Nanobody replacements at a ChrR cupin-like domain

This site asks a binder to cover nonpolar and aromatic side chains on a set of strands while also accommodating the acidic and basic residues around them. The target is a ChrR cupin-like domain-containing protein from Laceyella, possibly a single domain of it, and the binder is a nanobody. All structures and binding effects described here come from computation rather than measurement.

Target sequence: MNRIYLIRRNERDYIQVGSGVSMSYLRKEADEYSLVLKMEPGSRFPMHGHHGGEQIYVVNGRVKIGQFELNEGDYFFTPFNHTQTLETEEGCNLLVCSAKKVDSAHHFSQAETTA

Starting nanobody: QVQLVESGGGLVQAGGSLTLSCVASGRTGDISVIGWFRQAPGKEREFVAAILDVFGATNYADSVKGRFTISRDDAKNTVYLQMNSLKPEETAVYYCAAIVRPIVHLREEDVDYWGQGTQVTVSS

Modelled complex:
Amino acid sequence: MNRIYLIRRNERDYIQVGSGVSMSYLRKEADEYSLVLKMEPGSRFPMHGHHGGEQIYVVNGRVKIGQFELNEGDYFFTPFNHTQTLETEEGCNLLVCSAKKVDSAHHFSQAETTA
Amino acid sequence: QVQLVESGGGLVQAGGSLTLSCVASGRTGDISVIGWFRQAPGKEREFVAAILDVFGATNYADSVKGRFTISRDDAKNTVYLQMNSLKPEETAVYYCAAIVRPIVHLREEDVDYWGQGTQVTVSS
Repeated sequence: MNRIYLIRRNERDYIQVGSGVSMSYLRKEADEYSLVLKMEPGSRFPMHGHHGGEQIYVVNGRVKIGQFELNEGDYFFTPFNHTQTLETEEGCNLLVCSAKKVDSAHHFSQAETTA
Repeated sequence: QVQLVESGGGLVQAGGSLTLSCVASGRTGDISVIGWFRQAPGKEREFVAAILDVFGATNYADSVKGRFTISRDDAKNTVYLQMNSLKPEETAVYYCAAIVRPIVHLREEDVDYWGQGTQVTVSS
């Protein structure tokens, strides 16, 4: 049963997922997840997009994703089945949320699928 | 609700290998971390290995590092424990365990679902 809950910053429980990279779940329901990814200075992490992809928001610090440099407050979307390497010189904390797979909002795409 | 069914236990000689399987059914998408505990006769149940659902990160008890490998086949909803170089002291009932809350460490007190266990006997 879905219920209101709160996770305080100091209650987060982290597990290492790569060298200098750890994560803590905030939400996990079926294929839906939200997590904090903590990257120590000088770390790197290959990330695969799952389902509808990943939403990445820079909580603090700086991160390079592929060729893009992101700063605190920046948002990045990586599509389903894409791999992007995350790299940080100074360290960062990222909010990573799954993206729901959505039908294309094309003018005629649904007509093709119903034929 | 999640059901866990272990298989693959049996008798093996010391130094031998064995693969355990845990088939999950029901609301398996809710599983955040899944893995294995074991309980030797007269001893407390102890952690063996775990695999995280997101990113597939693994962790192991120190006593099995380098000899045991946990893996997952998402298409089959099955988690495997490959056990190599088995020692007689690893004779135990092995239990599959899963957490469906947003928890990253597989701790006994946090386990939501247990399998019935499968016996592994390592003869000297």

Numbering is sequential along each chain and follows no antibody scheme. In the starting model, binder CDR1 runs along target K28 and A30, CDR2 covers target I15, M23, Y25 and L35, and CDR3 reaches target D13 and R27. Each candidate is built from the best design so far and compared with it.

(1) G29->S in CDR1 with I103->F in CDR3 gives a far poorer predicted binder. Binder G29 originally makes backbone hydrogen bonds to target K28 and A30, while binder I103 only grazes target Y25. The candidate has no reliable modelled placement, so the effect of the added bulk cannot be traced. The starting design stays.

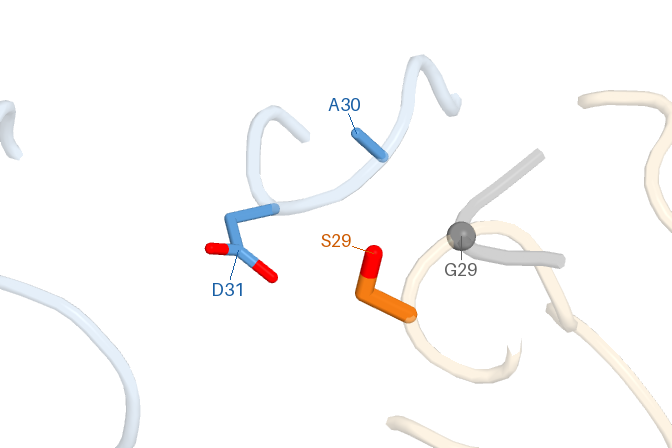
G29->S near target A30 and D31, with the old side chain gray, the new one orange and target residues blue, as in all close-ups. These views use one predicted model apiece and draw its polar contacts as dashes; only those that persist from model to model count as bonds in the text.

(2) V100->A and R107->F, both in CDR3, are predicted to impair binding greatly. Binder V100 has only marginal contact with target K28, but binder R107 forms a salt bridge with target D13 that phenylalanine cannot make. That loss may contribute, although the complex is too uncertain to show it.

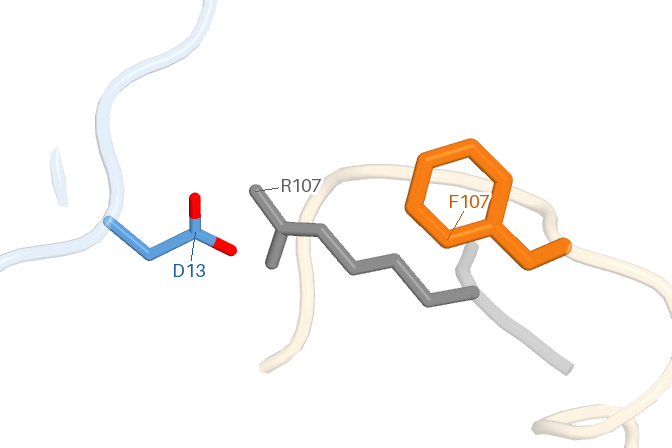
R107->F beside target D13.

(3) With L52->P in CDR2 and R107->Y, the nanobody is predicted to bind much more weakly. Binder L52 rests against target I15 and M23; proline shortens that reach and constrains the backbone. Tyrosine at 107 removes the positive charge facing target D13. Either could matter, but no dependable arrangement emerges, and neither is kept.

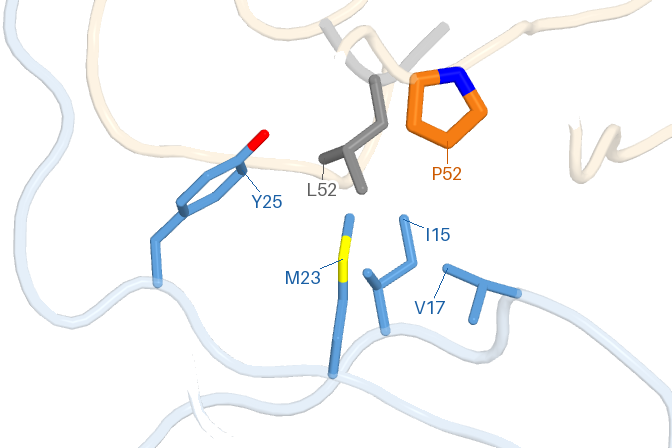
L52->P near target I15, V17, M23 and Y25.

(4) The CDR2 pair L52->E and V54->L yields a better predicted binder. Binder E52 retains leucine's contacts with target I15 and M23 and adds packing and a hydrogen bond to target Y25. Glutamate plausibly suits this spot because its carbon stem covers nonpolar surface while its tip can accept a bond from tyrosine. Binder L54 keeps its backbone bond to target Y25 and trades target L35 for H50. Elsewhere, binder R27 gains a salt bridge with target E29. Both replacements carry forward, their separate contributions unknown.

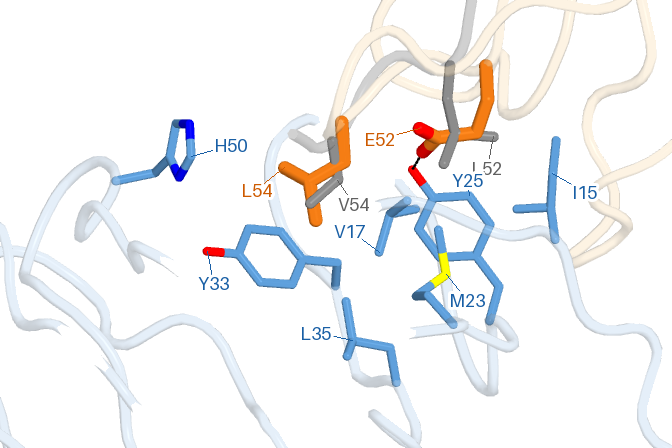
V54->L and L52->E among target I15, M23, Y25, Y33, L35 and H50.

(5) N59->M in CDR2 together with V104->W in CDR3 is predicted to impair binding. Binder M59 makes firmer contact with target I15 than asparagine does. However, binder V104 nestles among target D13, Y14, I15, M23 and Y25, with a backbone bond to D13, whereas W104 retains only I15. The large ring probably fits this recess poorly. The salt bridge to target E29 also disappears, and candidate 4 stays ahead.

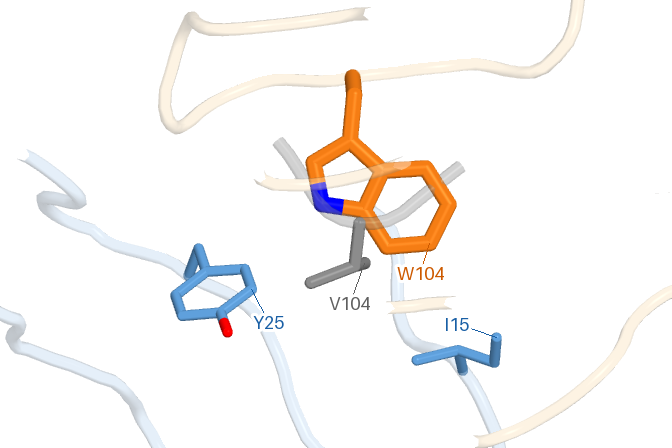
V104->W near target I15 and Y25, with the old binder laid onto the new pose.

(6) A much poorer predicted binder results from P102->T and I103->V in CDR3. Binder T102 touches the same target residues as proline, Y25, L26 and R27, and position 103 remains peripheral. Binder D30 and S32 lose their packing against target E29 and K28, respectively. These modest changes do not explain so large a decline, though proline may help hold the loop's shape.

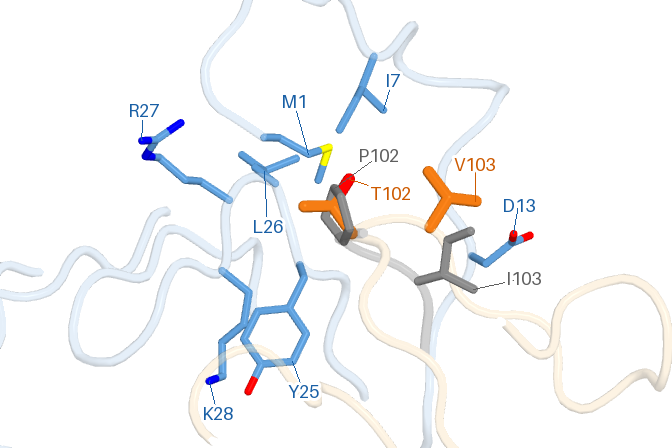
P102->T and I103->V near target D13, Y25, L26 and R27.

(7) G29->S with N59->D leaves predicted binding essentially unchanged. Binder S29 keeps the backbone bond to target K28 and rests against target A30 instead of hydrogen bonding to it. Binder D59 gives up a faint contact with target I15, and the salt bridge to target E29 is lost. Serine at 29 is therefore tolerable in this setting, despite the result of candidate 1. Candidate 4 remains the best design so far.

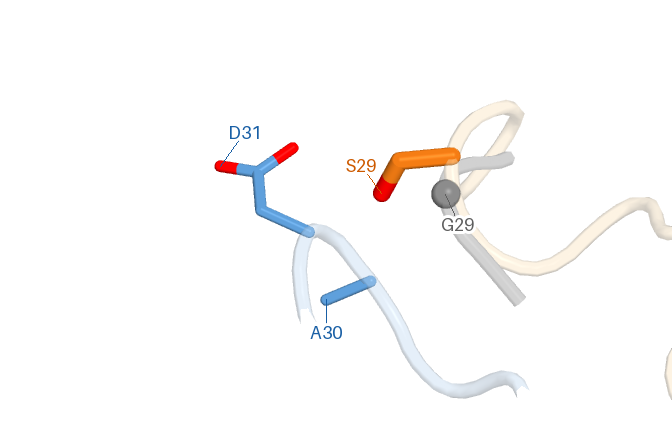
G29->S beside target A30 and D31.

(8) The candidate carrying A57->V in CDR2 and V104->H is predicted to bind far more weakly. Binder A57 and V104 both lie against target I15 beforehand, and both replacements add bulk. Crowding is a possible cause, consistent with candidate 5, but the model cannot place this nanobody with confidence.

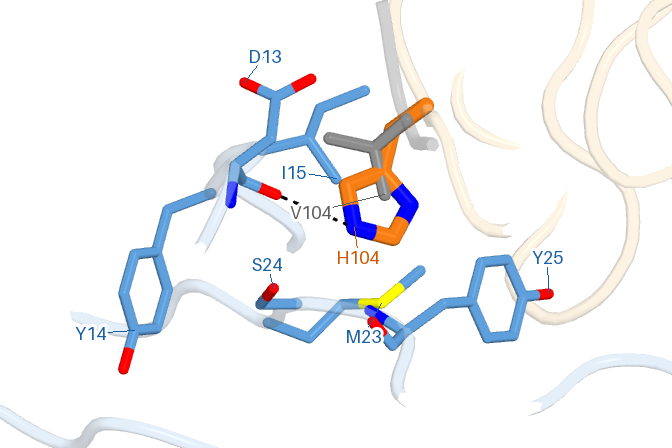
V104->H among target D13, Y14, I15, M23, S24 and Y25.

(9) D30->N in CDR1 and L54->V produce a poorer predicted binder. Binder N30 preserves the hydrogen bond to the backbone of target A30 but leaves target E29, whose salt bridge with binder R27 also goes. Binder V54 still contacts target Y25 and Y33 while exchanging target H50 for K28. Either replacement could be responsible, and neither carries forward.

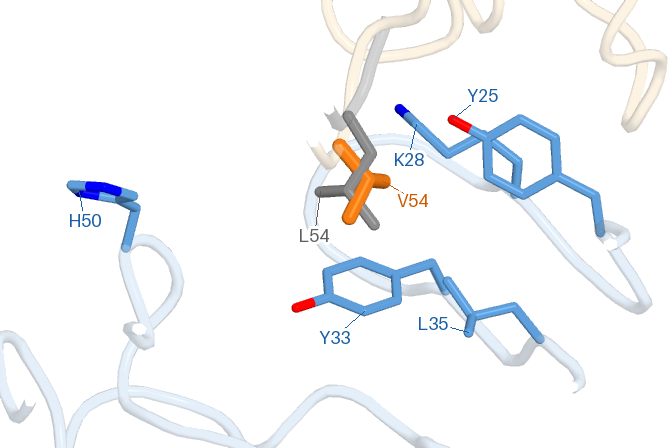
L54->V near target Y25, K28, Y33, L35 and H50.

(10) Combining I31->V in CDR1 with P102->L is predicted to weaken binding. Binder L102 extends to target Y5 and I7 but leaves target Y25. Binder V31 lacks the backbone bond that isoleucine makes to target K28, and binder R107 loses its salt bridge with target D13. The new nonpolar contacts apparently do not offset these losses.

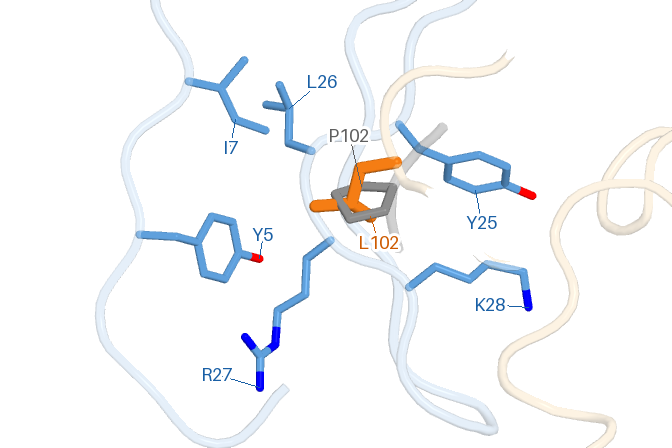
P102->L among target Y5, I7, Y25, L26, R27 and K28.

(11) When D30->Y accompanies P102->L, the nanobody is a much poorer predicted binder. Binder L102 again exchanges target Y25 for Y5 and I7. Binder Y30 lies against target E29 and A30 but loses the hydrogen bond to the A30 backbone. Binder I31 and S32 give up their contacts with target K28, suggesting that CDR1 sits less well. Candidate 4 is retained.

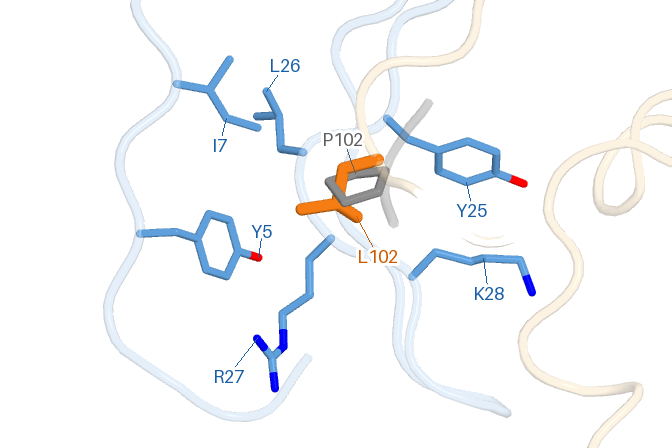
P102->L near target Y5, I7, L26 and R27.

(12) L54->T with I103->K is predicted to improve binding. Binder T54 keeps the backbone bond to target Y25 and the packing on Y25 and Y33, and although it leaves target H50, it adds a further hydrogen bond to Y25. Its hydroxyl offers chemistry that leucine and valine lack, which may explain the gain. Binder K103 remains at the margin, but its effect is not isolated. Binder G29 also gains a backbone bond with target D31. This becomes the best design so far.

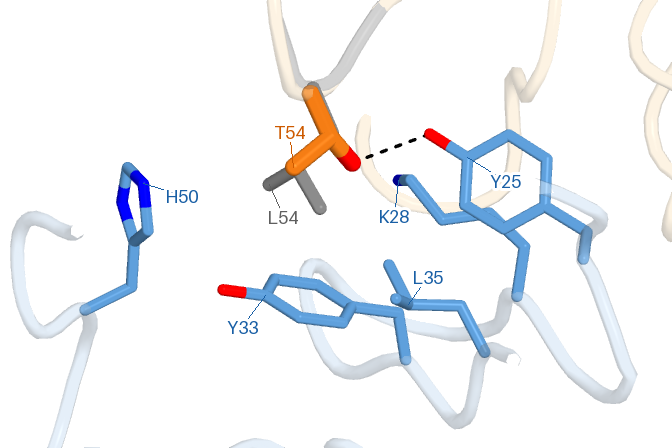
L54->T near target Y25, K28, Y33, L35 and H50.

(13) S32->E in CDR1 plus R107->F is predicted to impair binding severely. The small binder S32 sits against target Y25 and K28, where glutamate may be too large despite the nearby positive charge. Phenylalanine at 107 again removes the partner for target D13. With no trustworthy model of the complex, both explanations are tentative.

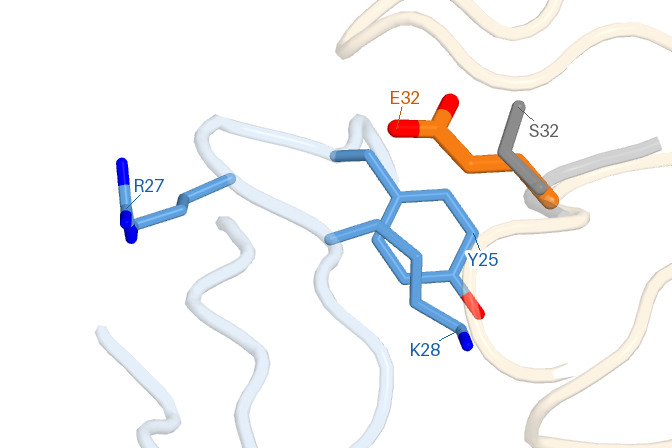
S32->E near target Y25, R27 and K28.

(14) After T54->V and V104->S, the nanobody is predicted to bind more weakly. Binder V54 resembles threonine in shape and reaches target L35, but loses the extra bond to target Y25. Binder S104 gains hydrogen bonds to target D13 while giving up target Y14, M23, S24 and Y25. Those bonds seem insufficient compensation for the combined losses, and candidate 12 stays.

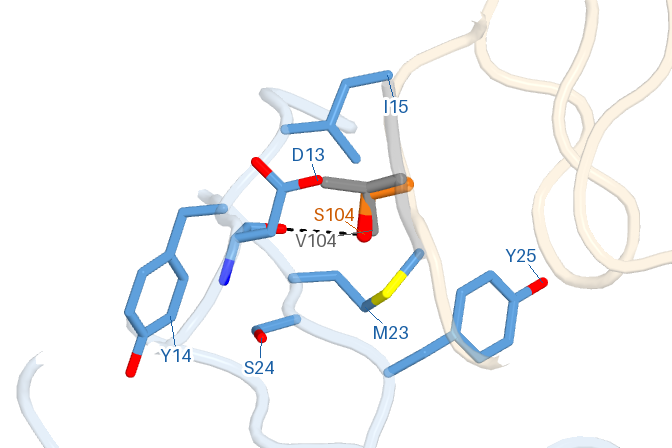
V104->S among target D13, Y14, I15, M23, S24 and Y25.

(15) D30->E and R101->W in CDR3 make a better predicted binder. Binder R101 has no lasting target contact, whereas W101 spreads across target M1, Y5, Y25, L26, R27 and K28 and hydrogen bonds to the K28 backbone. A broad, neutral ring plausibly suits this aromatic and basic patch better than arginine. Binder E30 loses the bond to target A30 and brings its negative charge close to target E29. Tryptophan is thus the likelier source of the gain, though it is not tested alone. Both replacements carry forward.

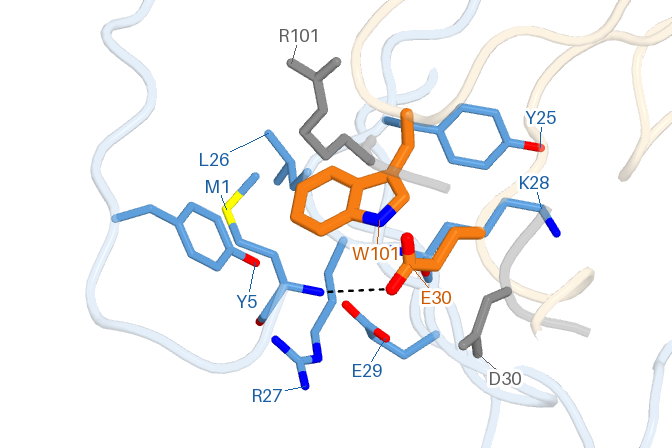
R101->W and D30->E near target M1, Y5, Y25, L26, R27, K28 and E29.

(16) E30->D with E52->G is predicted to impair binding. Binder D30 relieves the close approach of like charges at target E29 but only brushes target A30. Binder G52 has no side chain to cover target I15 and M23 or bond to Y25, which is the more evident cost. Binder I31 also loses its backbone bond to target K28. Neither replacement is kept.

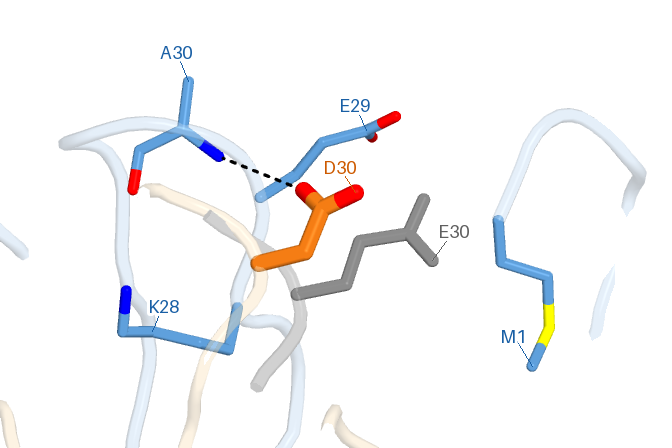
E30->D near target M1, K28, E29 and A30.

Candidate 15 is the best design overall, carrying D30->E, L52->E, V54->T, R101->W and I103->K. It is a far better predicted binder than the starting nanobody, with moderate confidence in the modelled interface.

Final nanobody: QVQLVESGGGLVQAGGSLTLSCVASGRTGEISVIGWFRQAPGKEREFVAAIEDTFGATNYADSVKGRFTISRDDAKNTVYLQMNSLKPEETAVYYCAAIVWPKVHLREEDVDYWGQGTQVTVSS

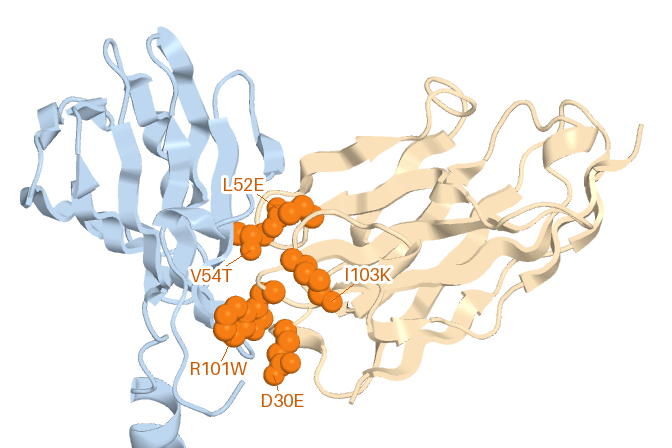
The whole final complex, with the target pale blue, the binder pale orange and side chains that differ from the start shown as orange spheres.

The predictions favor a binder that surrounds target Y25 with both packing and hydrogen bonds. On the binder, this means a long side chain with a polar tip at 52, a small hydroxyl-bearing residue at 54, a broad aromatic ring at 101 and a compact nonpolar residue at 104. The unchanged binder F55 covers target V17, M23, L35 and F45, and binder H105 bonds to target D13 and Y14. Target K28 is held by a salt bridge from binder D53 and by backbone bonds from binder G29 and I31.

The predictions disfavor rings or serine at binder 104, glycine or proline at 52, and replacement of P102. Aromatic residues at 107 also accompany large predicted losses, although the R107 salt bridge is not among the final contacts. Because every replacement comes paired with another, these preferences remain inferences.